# Greasy Strands, Positive Edges: Designing a Binder for uS9c

Some protein surfaces ask for two kinds of chemistry at once. The site here, on the small ribosomal subunit protein uS9c from Trebouxiophyceae, is built mostly from strands that offer leucine, isoleucine and valine side chains. Arginines and lysines crowd around them. A binder has to cover the greasy parts without wasting its polar groups, and answer the positive charge without bringing more of its own.

The binder is a small protein of three helices. Every structure here is a computed model and every change in binding is a model's estimate from such structures; nothing was measured.

Target sequence: MSDNKKILAIGLGRRKSAVAKVQLTKGKGDFFINGKPDFEYMQENSSFLSKIKAPFDLLILKEKILEKNYNVFIHVTGGGLSGQAEAIRLATARAFCSLEPSSRPTLRSNNYLTRDARSKERRKYGLKKARKAPQFSKR

Starting binder sequence: MDEDEKFARALAKMMYEINPEVEAIANEVLEKFLKKRESGDGDDEDLFDDFKDDLAEVVLKKLRQ

Predicted complex (target, then binder):
């Protein structure tokens, strides 16, 4: 369905091979993924459905400013359903953060805005710093 | 074309599908990201996170005009 409603916020996420775009519009709290209802796209897998709705449910509970007044339109490509669900969760959290910046502390404290958690530990030992050194000397 | 470039181009294309009028600005953000990666200016994951935020912000502002 082509929705001509005004886009209130956009969020983007990536997890492994999956990339996701989330668009928030006014609505009744429905989630649509690639033109399908979320339950159909996720094959009624409650774990994946819980993942994609977690930031939404958290904000409804804690902030009360994001009641079920928004529809969530999702485009996702790449990866498998688990990776896509995580990319959607990140994209959804970023979209709500854009819509209501006061929600950022709550979303961040629950790790819904987390960048790659391993980058701080692995990146500095990693090849990026060593790419200008002779590649044979250590490896 | 590496994997991060492929993902960045896919995200930019998703924005173009929202509204073709944002193509120029989405491409500008994409080109800036790719140039920063090529020059090695910082951590790739941080650059990609900045790219995602920049892309979403400038496209949304354009759509609100």
């Amino acid at each position: 369905m082509s929705d001509n409603k005004k886009i209130l916020a956009i969020g983007l996420g990536r997890r492994k091979s999956a990339v996701a775009k989330v668009q928030l519009t006014k609505g009744k709290g429905d989630f649509f993924i690639n033109g399908k209802p979320d339950f159909e796209y996720m094959q009624e897998n409650s774990s994946f459905l819980s993942k994609i709705k977690a930031p939404f449910d958290l904000l409804i509970l804690k902030e009360k400013i994001l009641e079920k007044n928004y529809n969530v339109f999702i485009h996702v490509t790449g990866g498998g359903l688990s990776g896509q669900a995580e990319a959607i969760r990140l994209a959804t959290a970023r979209a709500f953060c854009s819509l209501e910046p006061s929600s950022r502390p709550t979303l961040r404290s629950n790790n819904y805005l987390t960048r790659d958690a391993r980058s701080k530990e692995r990146r500095k030992y990693g090849l990026k710093k060593a790419r200008k050194a002779p590649q044979f000397s250590k490896r | 074309m590496d994997e991060d470039e492929k993902f960045a181009r896919a995200l930019a294309k998703m924005m173009y599908e929202i509204n073709p009028e944002v193509e120029a600005i989405a491409n500008e953000v994409l080109e800036k990201f790719l140039k920063k990666r090529e020059s090695g200016d910082g951590d790739d994951e941080d650059l990609f996170d900045d790219f995602k935020d920049d892309l979403a912000e400038v496209v949304l502002k354009k759509l609100r005009q």

In the starting design, helices 1 and 3 made the contacts. From helix 1, the binder's M14 and I18 covered the target's K21 and its neighbors, while L11 and M15 sat on L12. From helix 3, L55, A56 and L60 continued the greasy contact, and the acids E45 and D53 paired with the target's R14 and R94. Each variant below was compared with the incumbent, the best design up to that point.

## 1. M14T, M15L and D53W

Incorporating M14T, M15L and D53W together will likely reduce affinity, so the starting design stayed the incumbent. In it, the binder's M14 lay against the target's K21, H75, V76 and T77 and made a backbone hydrogen bond to K21. M15 covered I10 and L12, and D53 on helix 3 formed a salt bridge with R94. The model gave no trustworthy placement for the new side chains. Threonine is shorter than methionine and may have covered less of the patch under M14, but the three mutations cannot be separated.

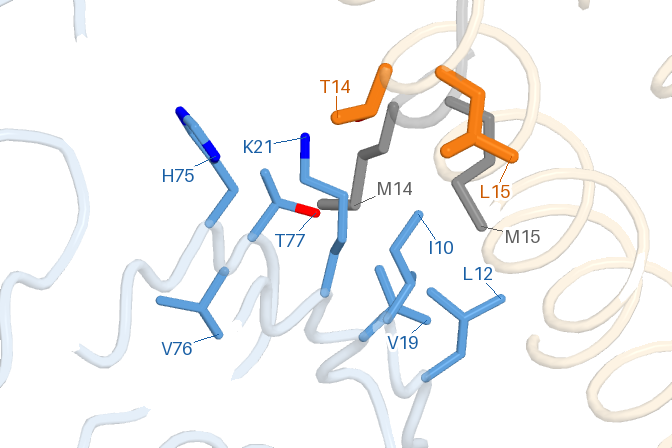
Close-up of M14T and M15L, with the old side chains in gray, the new ones in orange and target residues including I10, L12, K21 and H75 in blue. The close-ups each come from a single predicted structure, whose polar contacts are dashed; the text counts only contacts that most of the models share.

## 2. E45D

The E45D variant's engagement with the target likely intensifies, and it became the incumbent. Position 45 is on helix 3, where E45 had formed a salt bridge with the target's R14. The shorter D45 paired with R115 instead and rested against it. On helix 1, the binder's E17 also gained a hydrogen bond to H75. Since one salt bridge simply replaced another, the added hydrogen bond may have contributed, though the contacts don't settle it.

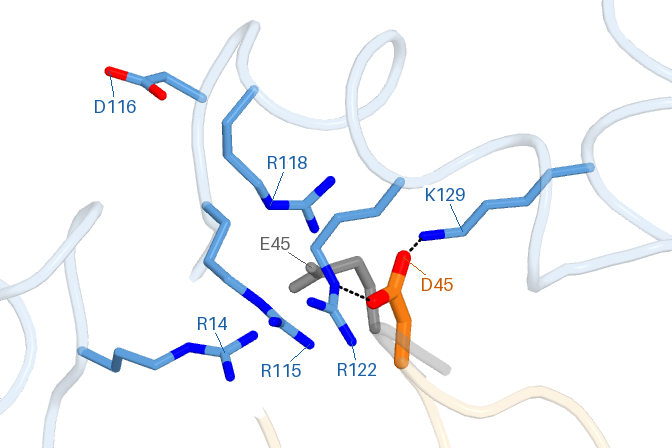
Close-up of E45D beside the target's R14 and R115.

## 3. D49W

For the D49W variant, the predicted binding affinity declines sharply, and the incumbent was kept. D49, on helix 3, had formed a salt bridge with the target's R115. The model could not place W49 reliably. Tryptophan carries no charge, so the likely cost was the loss of a negative partner for that arginine.

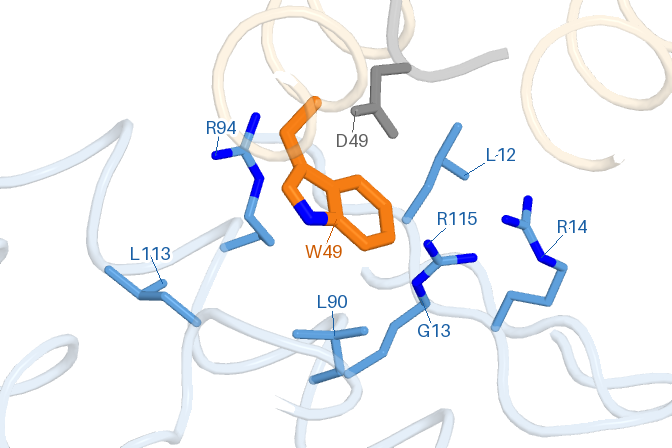
Close-up of D49W, with the target's R94 and R115 among the residues drawn.

## 4. L11F

L11F is likely a major setback, and it was not carried forward. The binder's L11, on helix 1, had rested on the target's L12 and V19, greasy against greasy. Phenylalanine is also greasy, so polarity is not the issue. It is bulkier, however, and may not have fitted the space that leucine filled. No dependable pose was available to confirm this.

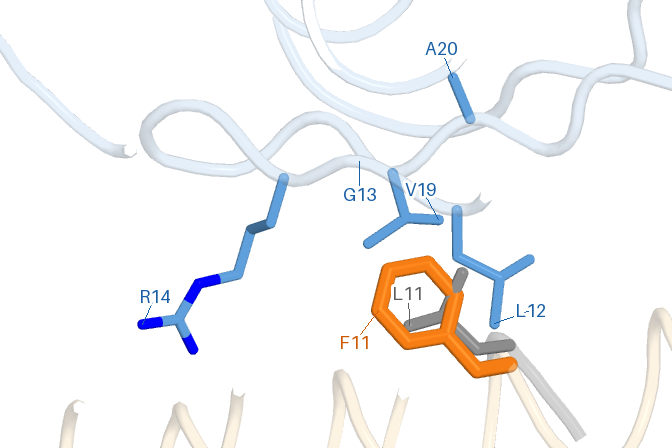
Close-up of L11F near the target's L12 and V19.

## 5. E17H

Incorporating E17H will likely reduce affinity by a wide margin, so the incumbent stood. E17, on helix 1, had held a hydrogen bond to the target's H75. The position of H17 could not be modelled with confidence. Histidine can still form hydrogen bonds, but it lacks glutamate's negative charge, which may have mattered beside such a positive target.

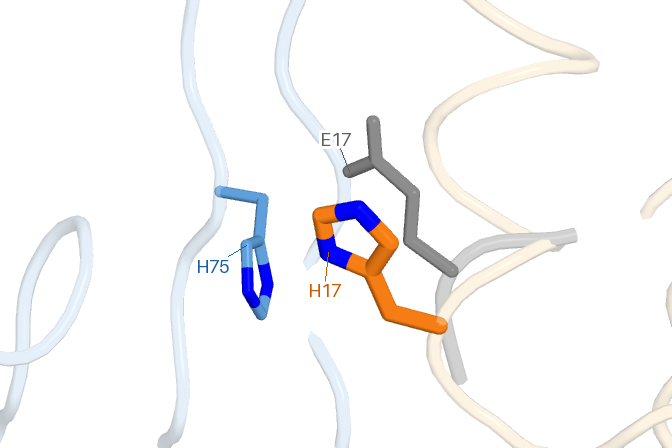
Close-up of E17H facing the target's H75.

## 6. E21D

The E21D variant's engagement with the target likely fades, and badly; the incumbent remained. E21 sits on helix 2 and had no steady contact with the target. Aspartate keeps the charge and is only slightly shorter, and its modelled placement was unreliable. The contacts offer no explanation for so large a predicted loss.

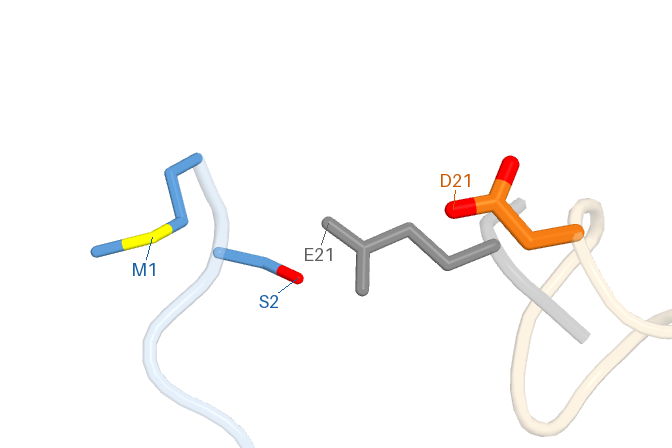
Close-up of E21D, with the target's M1 and S2 drawn.

## 7. E21V

For the E21V variant, the predicted binding affinity also drops steeply, leaving the incumbent in place. This was the same helix 2 position, still without a steady partner on the target. Valine removes the negative charge, but E21D had kept it and fared just as poorly in kind, so charge alone cannot be the reason. Again the contacts are silent, and V21 had no dependable pose.

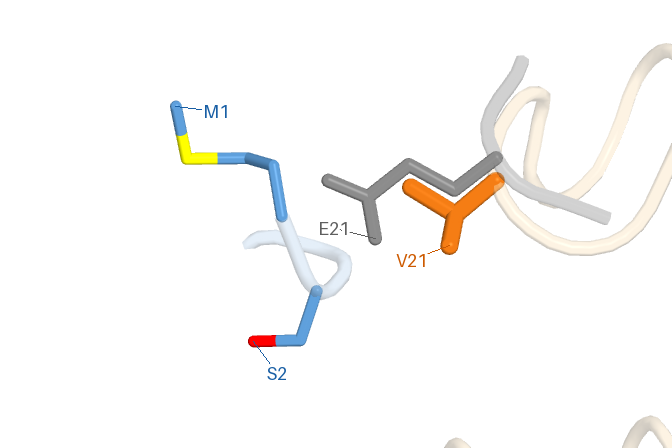
Close-up of E21V, laid onto the earlier design's pose, with the target's M1 and S2 drawn.

## 8. K52M

K52M is likely a large improvement, and it became the incumbent. On helix 3, K52 had rested on the target's L12 while holding its positive charge close to that of R94. M52 kept the contact with L12 and extended it to G13 and R14. Nearby, the binder's D45 gained a salt bridge with R14, and D49 came to rest against R94. Some contacts were lost: E17 no longer bonded to H75, M14 left V19, and A56 left L12. The likely gain was trading a repelling charge for a greasy side chain on a greasy surface.

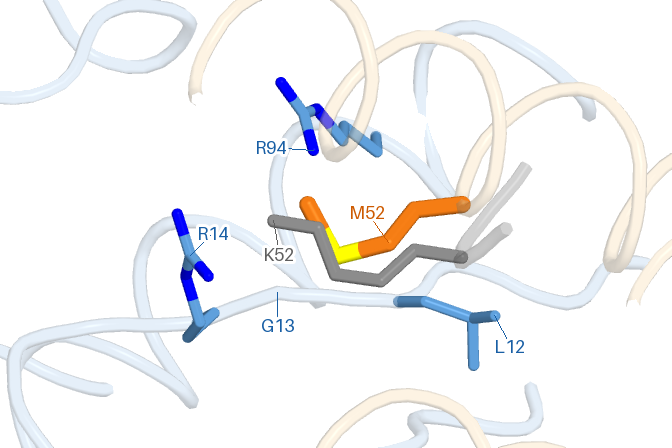
Close-up of K52M over the target's L12, G13 and R14, with R94 nearby.

## 9. K36R

Incorporating K36R will likely not alter affinity, and the incumbent was retained. Position 36 is on helix 2, and neither lysine nor arginine had a steady contact with the target there. Elsewhere the binder's A56 regained L12, while D49 lost its contact with R94. The swap preserves the positive charge at a site away from the interface, which fits the flat result.

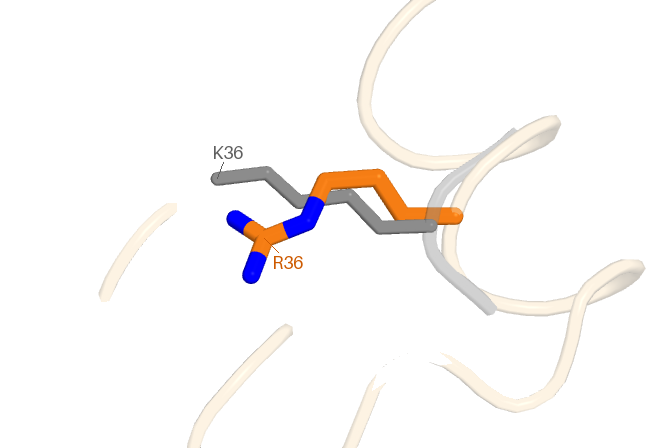
Close-up of K36R, where no target residue lies close enough to be drawn.

## 10. L11V, I18V and D45E

The engagement of the L11V, I18V and D45E variant with the target likely fades severely, so none of the three was kept. On helix 1, V11 still touched the target's L12 and V19, and V18 still touched K21 and Q23, as the larger side chains had. On helix 3, E45 paired with R115, whereas D45 had paired with R14. The whole pose shifted, and the binder's M14 lost V76 and T77. Valine is smaller than leucine or isoleucine and may have left the contact thinner, but nothing here shows which mutation did the harm.

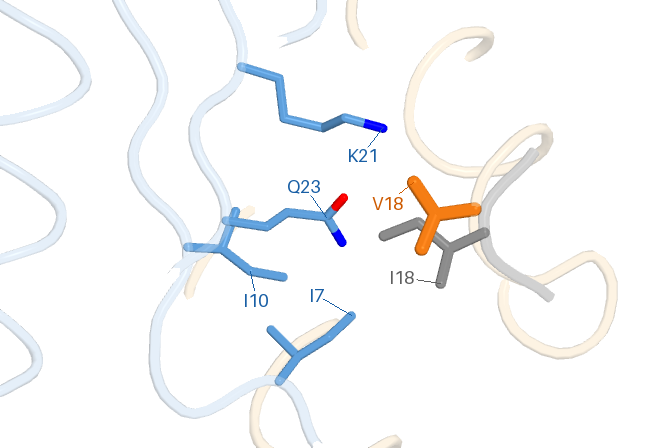
Close-up of I18V near the target's I10, K21 and Q23.

## 11. F48W

For the F48W variant, the predicted binding affinity declines, and the incumbent held its place. On helix 3, F48 had rested against the target's R14, and W48 did the same. The difference was at the binder's D45, which lost its salt bridge with R14 and its contact with R115, gaining only a hydrogen bond to S119. The bulkier tryptophan may have disturbed that neighboring acid.

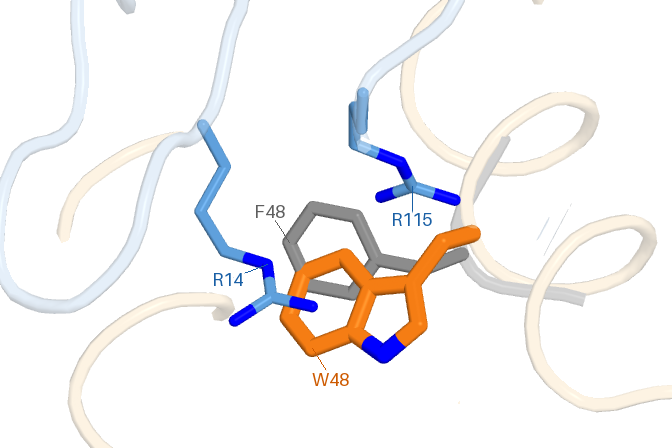
Close-up of F48W beside the target's R14 and R115, with the old binder laid onto the new pose.

## 12. S39A

S39A is likely a wash, and the incumbent was unchanged. S39 is on helix 2 and had no steady contact with the target; nor did A39. Removing a small polar group so far from the interface would be expected to matter little.

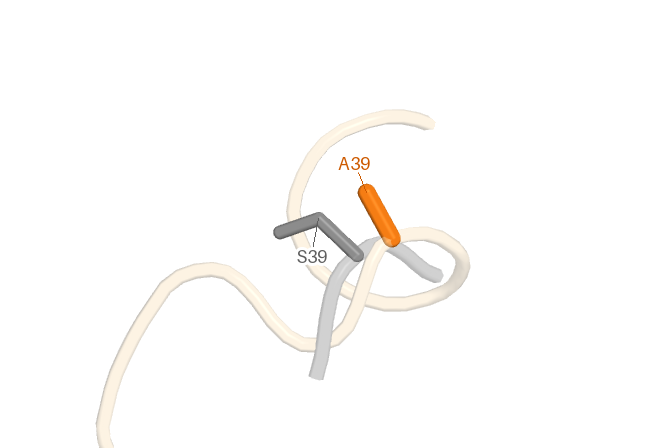
Close-up of S39A, where no target residue lies close enough to be drawn.

## 13. D41E

Incorporating D41E will likely leave affinity as it was, and the incumbent was kept. Position 41 lies in a loop, where neither acid touched the target steadily. The negative charge is the same and the side chain only a little longer, in keeping with the absence of any clear effect.

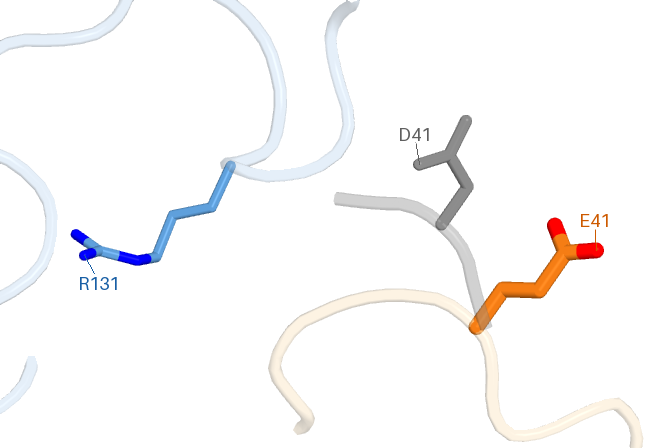
Close-up of D41E, with the target's R131 drawn.

## 14. F7Q, K36R and D41E

The engagement of the F7Q, K36R and D41E variant with the target likely intensifies, and all three mutations entered the incumbent. On helix 1, F7 had rested on the target's R14, S17 and V19. Q7 kept its contact with R14 and V19, and its side chain added hydrogen bonds to R14 and to the backbone of K16 and S17. The binder's M15 gained K21, while D49 lost its contact with R94. Positions 36 and 41 still touched nothing steadily, and each of those mutations had looked neutral alone. That makes F7Q the likeliest source of the gain, perhaps because a polar side chain suits this polar edge, although it was not tested by itself.

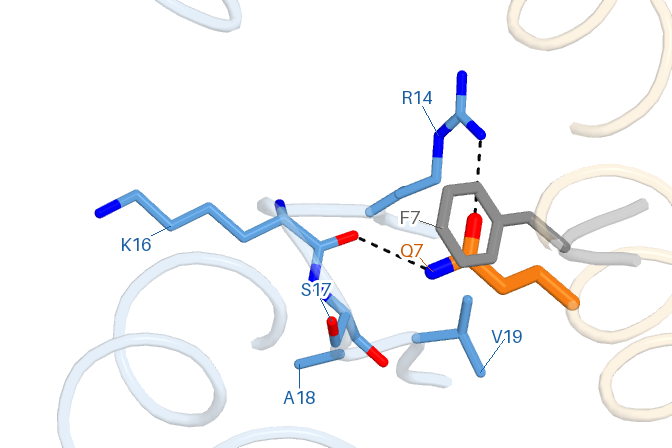
Close-up of F7Q beside the target's R14, K16, S17 and V19.

## 15. D53F

For the D53F variant, the predicted binding affinity improves, and it became the incumbent. On helix 3, D53 had formed a salt bridge with the target's R94; F53 rested against that same arginine instead. The binder's D49 also gained contact with R115. Aromatic rings can interact favorably with arginine, which may be how phenylalanine made up for the lost charge.

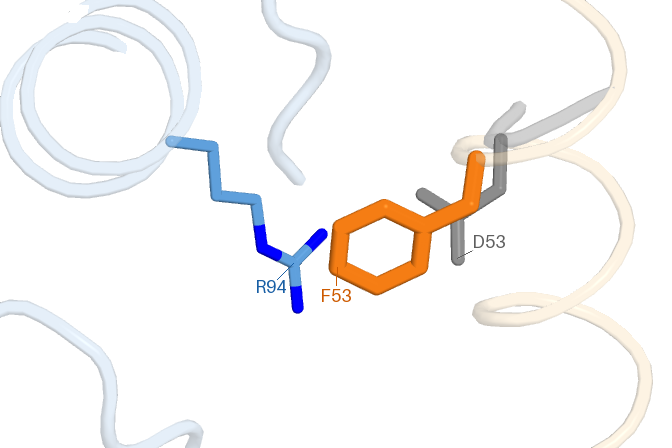
Close-up of D53F against the target's R94.

## 16. M14R

M14R is likely a severe setback, and the incumbent stayed. On helix 1, M14 had covered the target's K21, H75, V76 and T77, with a backbone hydrogen bond to K21. The binder's new arginine kept only H75, which it both touched and hydrogen-bonded. The pose shifted: the binder's Q7 lost its contact with the target's R14 and its bond to the backbone of K16, and L60 lost I7, although L63 gained it. Placing a positive charge near K21 probably worked against the interface.

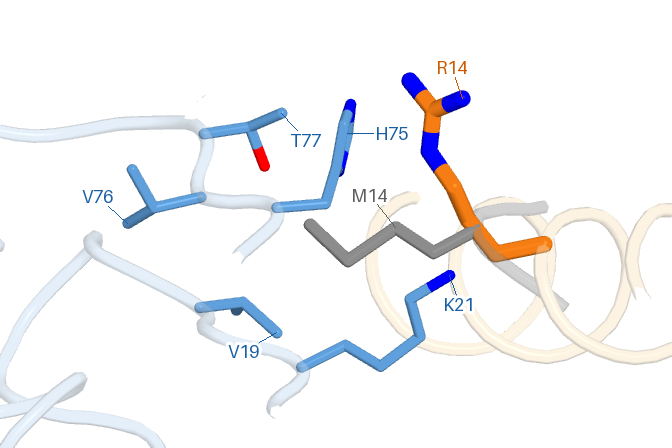
Close-up of M14R near the target's K21, H75, V76 and T77.

## 17. E3V, A10F and G42N

Incorporating E3V, A10F and G42N together will likely reduce affinity drastically, and none was carried forward. On helix 1, E3 had only a marginal contact with the target's S17, which V3 lost. A10 had grazed V19 and T77, and F10 pressed fully against both. G42, in a loop, touched nothing steadily, and neither did N42. The pose shifted, and although the binder's M15 gained I10, M14 lost V76 and T77 and Q7 lost R14. The large phenylalanine may have displaced M14, but the mutations were not tested apart.

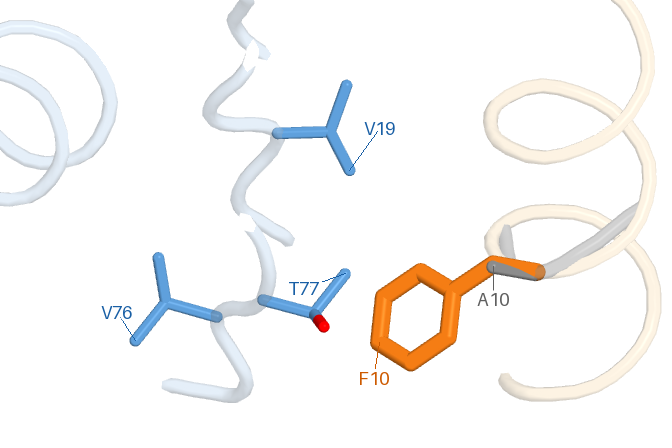
Close-up of A10F near the target's V19, V76 and T77, with the old binder laid onto the new pose.

## The final design

The best design overall was the D53F variant, which also carries E45D, K52M, F7Q, K36R and D41E. It is predicted to bind far better than the starting design, and its modelled interface is a confident one. In it, the binder's D49 forms salt bridges with both R94 and R115 of the target, D46 also pairs with R115, and D4 and D45 pair with R14.

Final binder sequence: MDEDEKQARALAKMMYEINPEVEAIANEVLEKFLKRRESGEGDDDDLFDDFMFDLAEVVLKKLRQ

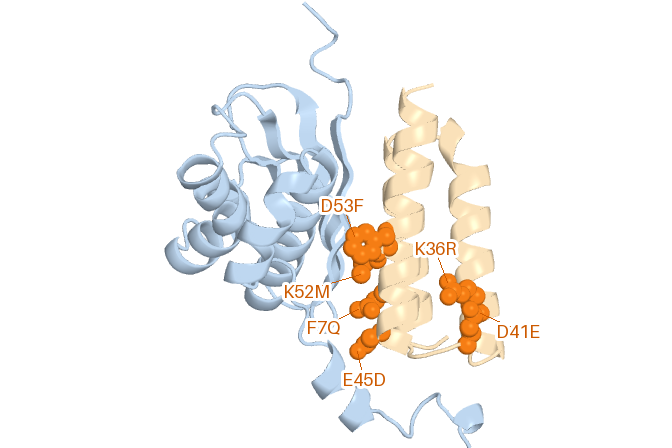
The whole final complex, with the target in pale blue, the binder in pale orange and the side chains that differ from the start as orange spheres.

## What this target wants from a binder

The predictions favor a greasy core of medium-sized, flexible side chains. Methionine at position 14 suits the patch around the target's K21, H75, V76 and T77: arginine was predicted to be much worse there, and threonine did poorly in company. Leucine at 11 suits L12 and V19. Phenylalanine looked too big, and valine appeared only in a losing combination. At 52, methionine was strongly favored over lysine, whose charge sat close to R94.

Around that core, the arginines call for acids and well-chosen aromatics. Aspartate at 49 looks important, and aspartate at 45 was favored over glutamate, a view that the later combined reversal fits but does not prove. Phenylalanine was preferred to tryptophan at 48 against R14, and to aspartate at 53 against R94. Tryptophan at 53 was tried only alongside other mutations, so it remains open. At 7, glutamine's hydrogen bonds probably help at the edge near K16 and S17.

The main things to avoid are added positive charge facing the target and bulk forced into filled space. Glutamate at 17 is best kept, since histidine was predicted to be much worse, even though its bond to H75 did not persist in later models. Glutamate at 21 is also best left alone, for reasons the contacts do not reveal. Positions 36, 39 and 41 tolerated the mild swaps tried there, which makes them poor places to look for affinity.